# Side-chain replacements in a minibinder against a CENP-V/GFA domain

The target is a CENP-V/GFA domain-containing protein from Phlebiopsis gigantea.

Target sequence: MASTQDPETKTYAGGCHCGRFRFTYPHAPFDDGQHDVCSCNCSICSKQGILWIYVPEDRFGFTRGGFDKLTSYNFNKKVISHYFCSTCGVACACIAGPMNVVAVNVRTLEGVELGNLKLKPFDGKSLP

Starting binder sequence: GPLKLARKLYNFIKKQKEIDDDVMYEIVIRAHMYKKVPMHPSKKEAKEMIKLTEEMIKRLKEAKKKNPKYAKHFDSAIEKLEERLKELKSQ

Here is the predicted structure of the unmutated complex.
């Protein structure tokens, strides 16, 4: 029985710059140019230069700190909570309300070569 | 799990009486996340998710007719639901 229904996953590790927050999550390799990495053009994503990948909340885990210690920022719609480190300013993740999904800022991940990413635009700016 | 995500999105869409900027924003964001998050549902889960996703698409198409101000946003959400539906049916 070949397990083609269980795609190979890699454990990504990352965190903020000052080390107060560290986290891991499994995901199919997305830094080999074969998977879309989301590039949102909305104002906050543009200002922070964020690139998104999405994981189920129950597979995202802190090895240091937690969401309760990160500083949250909610603006306008309050649907999405942006979490950043108040010590070093790094934007770590965002959570879309009750979806049980974590969007992780790819720039926080170790060993990811940004030049190898396949970026796919998302037009967040045009949302009402 | 995957079925829980589908149920949460369905229930959110089902309960909307009026569509304003905040509701429309949330519909689009959640539909895109529903498509983008990796999912590996069982055959039983996928069968129920197909039913829910089809009903969500139907409701969004009806809401689009009533809310032409948001037509492009509805189209964006519907497209993502249709992409997920295709994936579920091909399992």
């Amino acid at each position: 029985m070949a397990s083609t229904q269980d795609p190979e996953t890699k454990t990504y590790a990352g965190g903020c710059h000052c080390g107060r927050f560290r986290f891991t999550y499994p995901h199919a390799p997305f830094d080999d140019g074969q998977h879309d990495v989301c590039s949102c053009n909305c104002s906050i994503c543009s200002k922070q230069g964020i690139l998104w990948i999405y994981v189920p909340e129950d597979r995202f885990g802190f090895t240091r700190g937690g969401f309760d210690k990160l500083t949250s920022y909610n603006f306008n719609k309050k649907v999405i909570s942006h979490y950043f480190c108040s010590t070093c300013g790094v934007a770590c993740a965002c959570i879309a309300g009750p979806m049980n999904v974590v969007a992780v800022n790819v720039r926080t991940l170790e060993g990811v070569e940004l030049g190898n990413l396949k970026l796919k635009p998302f037009d967040g700016k045009s949302l009402p | 799990g995957p079925l829980k995500l589908a149920r949460k999105l369905y229930n959110f869409i089902k309960k909307q009486k009026e569509i304003d900027d905040d509701v429309m924003y949330e519909i689009v964001i959640r539909a895109h996340m529903y498509k983008k998050v990796p999912m590996h549902p069982s055959k039983k889960e996928a069968k129920e998710m197909i039913k829910l996703t089809e009903e969500m698409i139907k409701r969004l198409k009806e809401a689009k007719k009533k809310n032409p101000k948001y037509a492009k946003h509805f189209d964006s959400a519907i497209e993502k639901l249709e992409e997920r539906l295709k994936e579920l049916k091909s399992q």

All structures and outcomes here come from computation, and none has been measured in an experiment.

## 1. Variant Y25L/R30H

With Y25L/R30H, predicted binding is reduced. In the starting design, binder Tyr25 rests on target Leu127, and binder Arg30 lies against target Pro98 and Met99, both from helix 2. The variant cannot be placed reliably on the target, so its contacts are unknown. Shorter side chains may fail to reach these hydrophobic partners, but either replacement could be responsible.

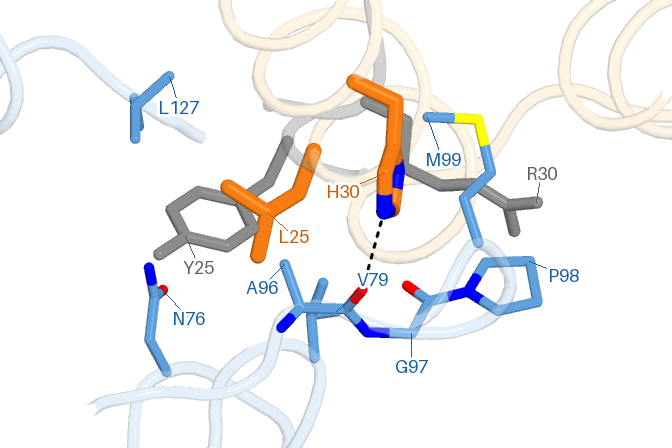
Y25L/R30H near target Pro98, Met99 and Leu127, with old side chains in gray, new ones in orange and target residues in blue. Dashes in these pictures mark polar contacts in a single prediction; the description keeps to bonds found in a majority of the models.

## 2. Variant I29W/Y34F/K36F/P38A

I29W/Y34F/K36F/P38A leaves predicted binding essentially unchanged. Binder Trp29 keeps the isoleucine's contacts with target Ile80 and Phe122 but trades Leu127 for Ala96, while Phe34 gives up a marginal touch on Met99. Phe36 extends beyond target Tyr54 to Asp36 and Lys120, and Ala38 adds a backbone hydrogen bond with Tyr54.

Elsewhere, binder His32 gains a hydrogen bond to target Tyr54, and binder Lys8 loses one to the backbone of Pro98. Gains and losses may cancel, and the starting design remains the running best.

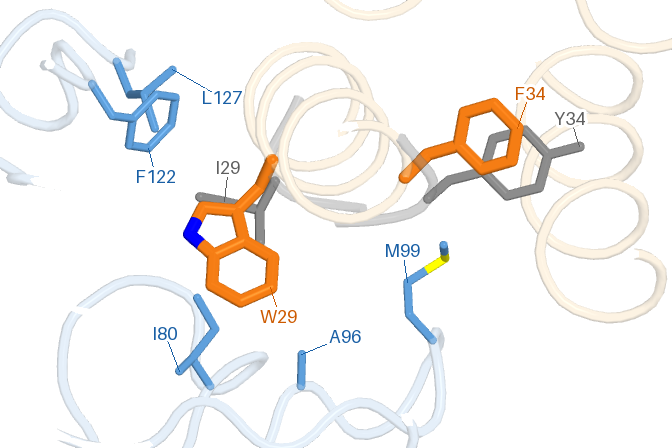
I29W and Y34F with target Ile80, Ala96, Met99, Phe122 and Leu127.

## 3. Variant L5H/V28T/Y34H/Y70D

Predicted binding is far weaker for L5H/V28T/Y34H/Y70D, and no dependable binding position emerges. Previously, binder Leu5 met target Met99, Val28 met Leu127 and Tyr70 met Pro128, while Tyr34 only grazed Met99. Every replacement puts a more polar group opposite a nonpolar partner. The cost of removing water from those groups plausibly contributes, although their separate effects are unknown.

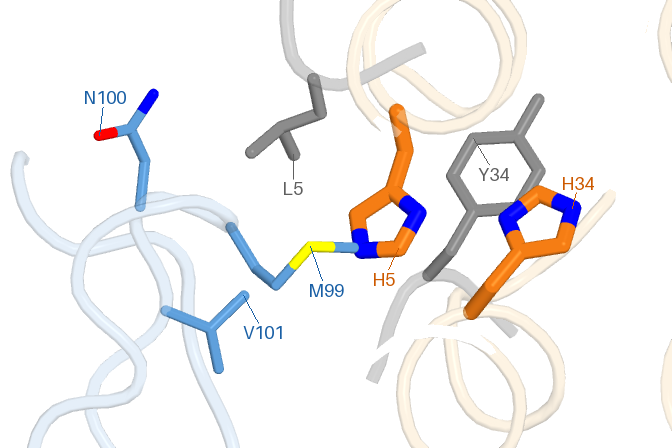
L5H and Y34H beside target Met99, Asn100 and Val101.

## 4. Variant V37M/K80N

V37M/K80N ranks about level with the running best. In the loop after helix 2, binder Met37 keeps the valine's contacts with target Val55, Pro56 and Val101 and also reaches Tyr54. In helix 4, Asn80 removes a positive charge that sat near target Lys120. Both changes look helpful, yet bring no net gain, perhaps because binder Lys8 again loses its hydrogen bond to target Pro98.

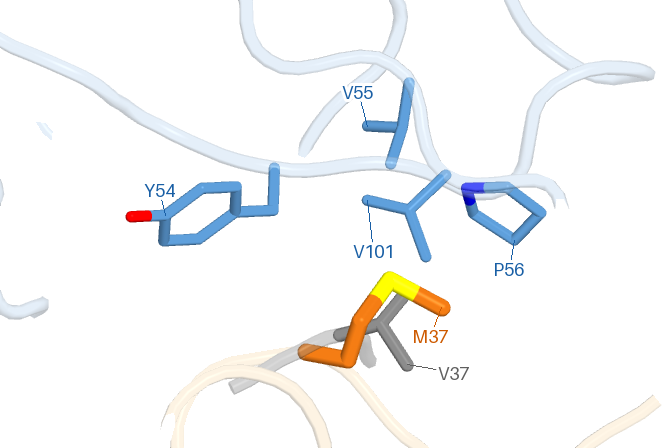
V37M among target Tyr54, Val55, Pro56 and Val101.

## 5. Variant Y25L/E26Y/R30K/Y70W

Y25L/E26Y/R30K/Y70W is predicted to diminish binding sharply. The original binder residues cover target Leu127 (Tyr25), Val79 (Glu26), Pro98 and Met99 (Arg30), and Pro128 (Tyr70). With all of them replaced, the binder's placement becomes uncertain. Variant 1 also carries Y25L and alters Arg30, which suggests that at least one of those two original side chains helps to seat helix 2.

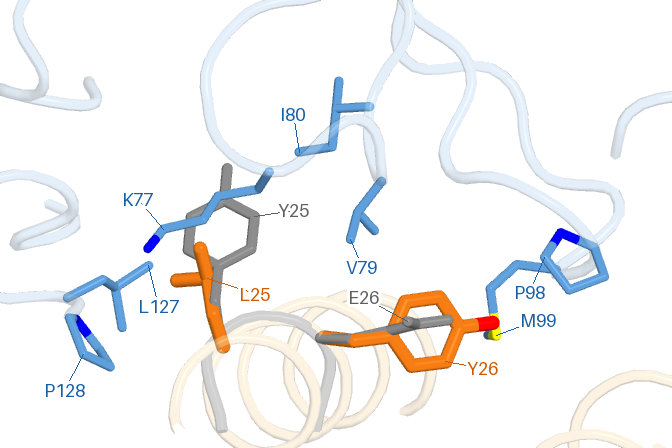
Y25L and E26Y, laid onto the earlier design's pose, near target Lys77, Val79, Leu127 and Pro128.

## 6. Variant K4R/L5V

For K4R/L5V, predicted binding stays about the same. Both positions lie in binder helix 1. Lys4 has no persistent partner, and Arg4 only brushes target Asn100. The shorter Val5 retains little of the leucine's contact with target Met99, so close packing there appears dispensable. The starting design is still the running best.

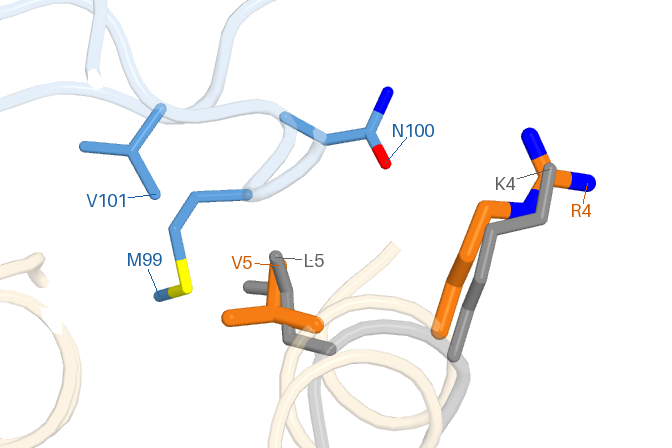
K4R/L5V next to target Met99, Asn100 and Val101.

## 7. Variant K36S/H40Y

Predicted binding is improved by K36S/H40Y, which becomes the running best. At the end of helix 2, binder Ser36 touches target Tyr54 as the lysine did, and in the following loop Tyr40 takes over the histidine's contact with Pro7. Binder His32 gains a hydrogen bond to target Tyr54.

A small residue at 36 may let the helix settle against Tyr54, and tyrosine offers proline a broader ring to stack on. The hydrogen bond alone is an incomplete explanation, since it also forms in variants 2 and 4 without a net gain.

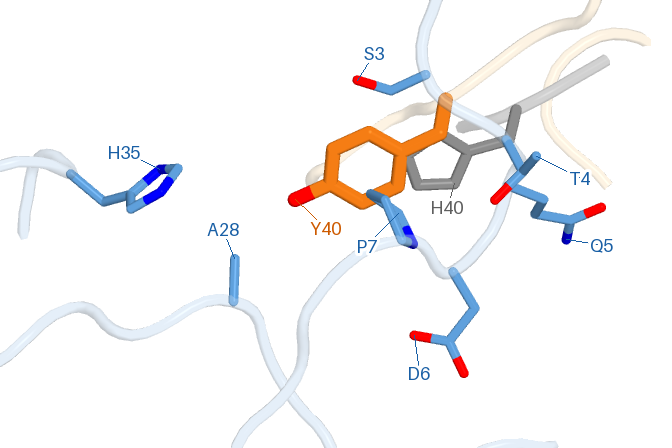
H40Y beside target Gln5, Asp6, Pro7 and Ala28.

## 8. Variant Y70E/K80R

Y70E/K80R makes no appreciable difference to predicted binding. Binder Glu70 loses the tyrosine's contact with target Pro128, and Arg80 keeps a positive charge near target Lys120. Meanwhile, binder Lys72 forms a salt bridge with target Asp123, and His32 reaches Cys38, which may compensate. Since an acid is tolerated at 70 here, Y70D alone seems unlikely to explain variant 3.

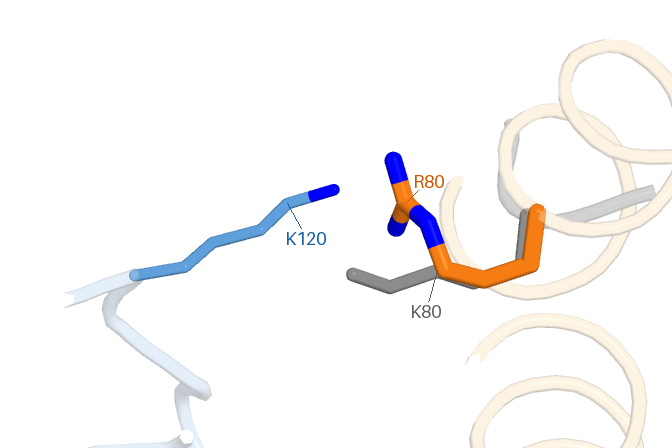
K80R opposite target Lys120.

## 9. Variant D21S/S36A

Predicted binding is unchanged with D21S/S36A. Binder Ser21, early in helix 2, touches target Pro128 as the aspartate did, and Ala36 stays against target Tyr54. Neither the charge at 21 nor the hydroxyl at 36 appears essential. The running best keeps Asp21 and Ser36.

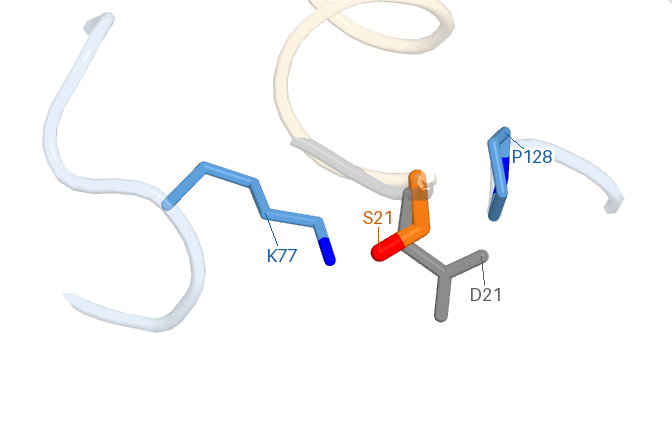
D21S near target Lys77 and Pro128.

## 10. Variant K8Y/D21L

K8Y/D21L ranks lower than the running best. Locally, binder Tyr8 preserves the lysine's hydrogen bond to target Asn100 and adds packing against Met99 and Asn100, while Leu21 still meets Pro128. The losses lie elsewhere: binder Tyr25, Val28 and Tyr70 separate from target Lys77, Phe122 and Pro128, respectively. The new side chains may shift the whole binder, so a replacement must be judged by more than its own contacts.

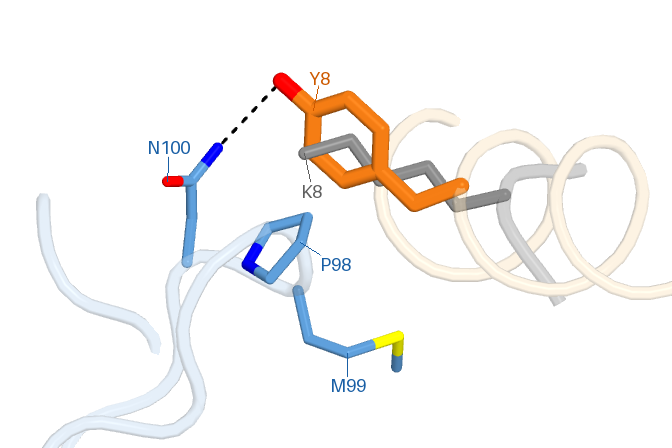
K8Y with target Pro98, Met99 and Asn100.

## 11. Variant S76M/K80L

S76M/K80L is predicted to boost binding, and both replacements join the running best. In helix 4, binder Ser76 has no lasting partner, whereas the longer Met76 reaches target Asp123 and Leu127. Leu80 makes no stable contact but removes the positive charge beside target Lys120. Binder Lys8 also gains packing on target Met99, and Tyr40 on Asp6.

Removing the charge at 80 brings no net gain in variant 4, so the methionine's packing is the more likely contributor, although it is never tested alone.

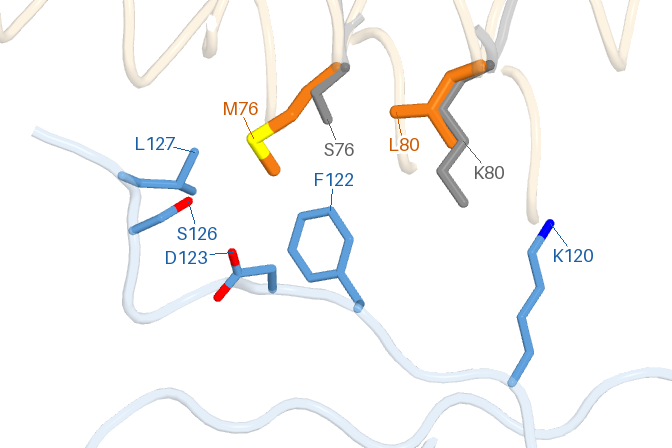
S76M/K80L facing target Lys120, Phe122, Asp123 and Leu127.

## 12. Variant H32L/Y40R

With H32L/Y40R, predicted binding holds steady. Binder Leu32 keeps the contact with target Phe122 but loses the histidine's packing and hydrogen bond with Tyr54. Arg40 still lies against target Asp6 and Pro7 and adds a salt bridge to Asp6. Binder Lys8 regains its bond to target Pro98, and Met76 reaches Phe122. These gains may offset the loss at Tyr54, and the running best is retained.

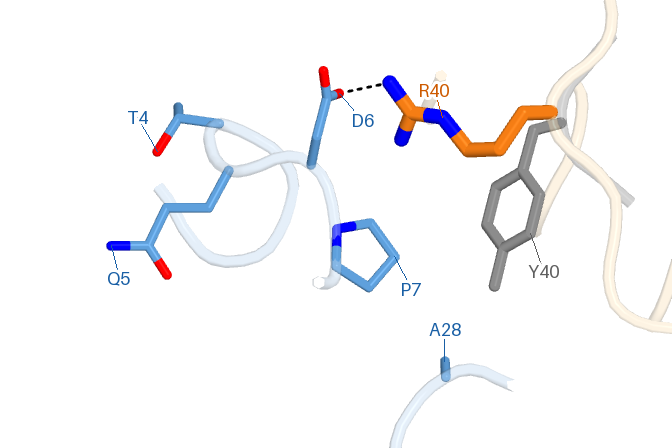
Y40R alongside target Asp6 and Pro7.

## 13. Variant K4R/L9A/M33L/R59L

Predicted binding is stronger for K4R/L9A/M33L/R59L, the new running best. Only position 33 is well within the interface: binder Leu33 keeps the methionine's contacts with target Tyr54, Met99 and Val101 and drops Ala96. Ala9 skims target Met99 as the leucine did, and positions 4 and 59 have no persistent partners before or after.

The contacts do not explain the gain. Leucine has fewer rotatable bonds to immobilize than methionine, but the other replacements could equally act through the binder's own fold.

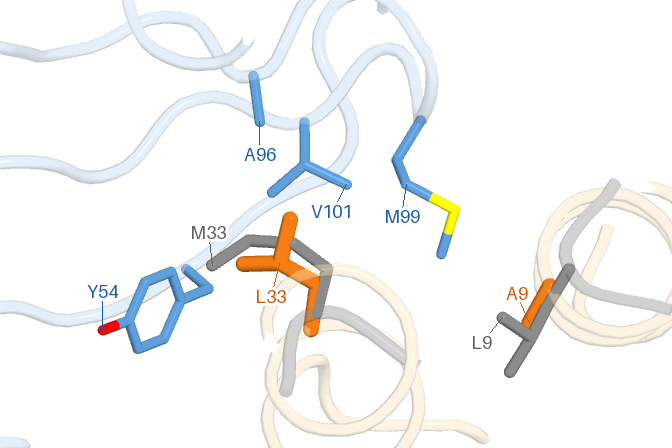
M33L and L9A near target Tyr54, Ala96, Met99 and Val101.

## 14. Variant R30K/L33M/P38M/Y40Q

R30K/L33M/P38M/Y40Q weakens predicted binding. Binder Lys30 stays on target Met99 as the arginine did, and Met33 exchanges Val101 for Ala96. Met38 leaves the proline's partner, target His27, for Ala28, Phe30 and His35, and adds a backbone hydrogen bond with Tyr54. Gln40 loses the tyrosine's hold on target Asp6 and Pro7. That loss, or the return to methionine at 33, may outweigh the new contacts.

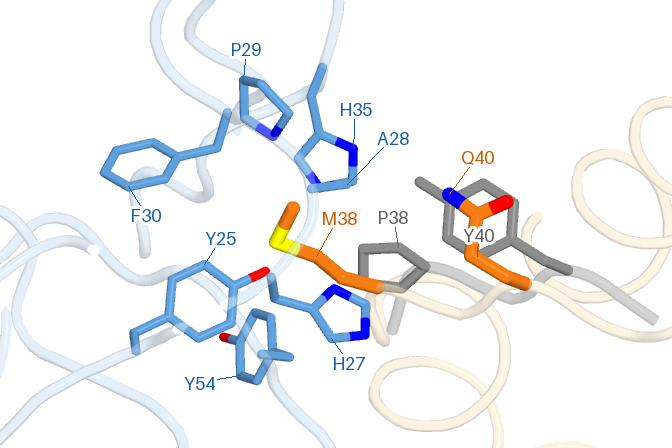
P38M and Y40Q with target His27, Ala28, Phe30, His35 and Tyr54.

## 15. Variant A46L/L52E

A46L/L52E has little effect on predicted binding. Both positions lie in binder helix 3, and neither engages the target before or after replacement, which fits the neutral result. The running best stays as it is.

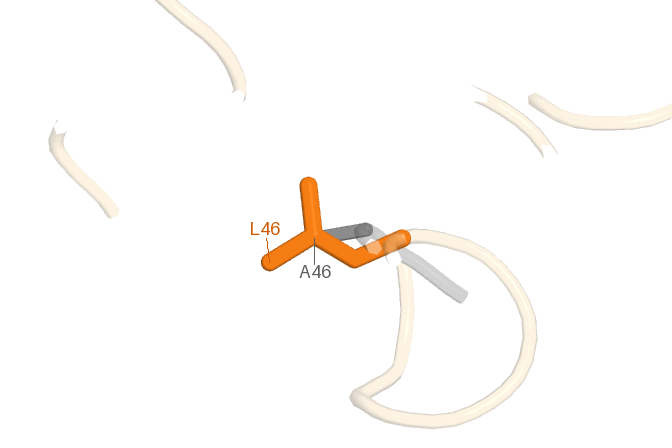
A46L, with no target residue close enough to be drawn.

## 16. Variant L5I/M24A/P38Q/Y40F

L5I/M24A/P38Q/Y40F ranks about the same as the running best and is not carried forward. Binder position 5 moves from target Met99 to Pro56, and position 40 from Asp6 and Pro7 to Thr9. Ala24 keeps only a trace of the methionine's contact with target Pro128, which binder Tyr70 also leaves. Gln38 stays on target His27 and hydrogen-bonds to the backbones of Ala28 and Tyr54, possibly making up for the lost packing.

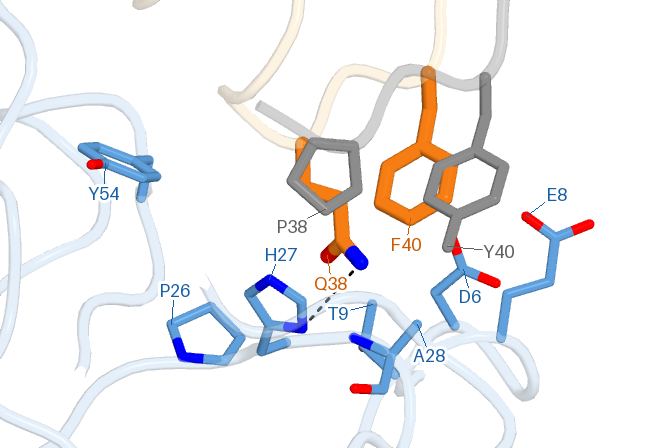
P38Q and Y40F near target Thr9, His27, Ala28 and Tyr54.

## The resulting design and what the target asks for

The best design overall is variant 13, which carries K4R/L9A/M33L/K36S/H40Y/R59L/S76M/K80L. Its predicted binding is far stronger than that of the starting design, and its interface is modelled with confidence.

Final binder sequence: GPLRLARKAYNFIKKQKEIDDDVMYEIVIRAHLYKSVPMYPSKKEAKEMIKLTEEMIKLLKEAKKKNPKYAKHFDMAIELLEERLKELKSQ

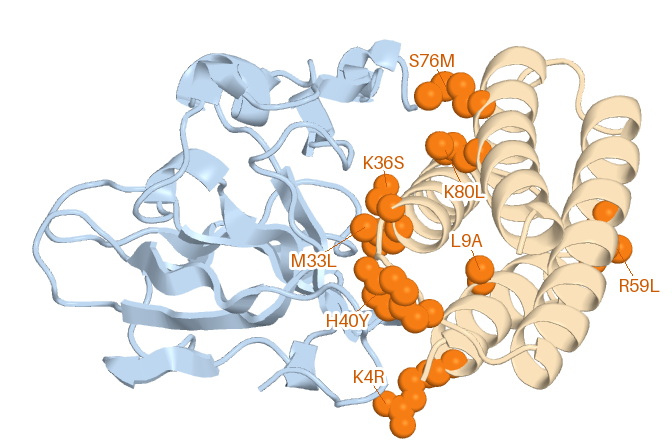
The final complex, with the target in pale blue, the binder in pale orange and side chains that differ from the start as orange spheres.

The predictions favor a largely hydrophobic face on binder helix 2. Tyr25, Val28 and Ile29 cover target Leu127, with the latter two also on Phe122, while Arg30 meets Met99. Leu33 and Val37 supply nonpolar packing around target Tyr54, Pro56, Met99 and Val101. Beside Tyr54, the favored arrangement has a small residue at binder position 36 and a hydrogen-bonding His32, though alternatives are tolerated at both.

Around this core, the predictions favor an aromatic residue or arginine at binder position 40, near target Asp6 and Pro7, and a long nonpolar side chain at 76 that reaches Leu127, paired with an uncharged residue at 80. Binder Asp22, Lys72 and Glu83 complement the charges of target Lys77, Asp123 and Lys120, and Lys8 and His73 hydrogen-bond to Asn100 and the Ser126 backbone.

The predictions argue against replacing binder Tyr25 and Arg30 together, against making several nonpolar contacts polar at once, and against added bulk at the edges that costs packing in the core. Because every variant combines replacements, these preferences are better supported as combinations than as rules for single positions.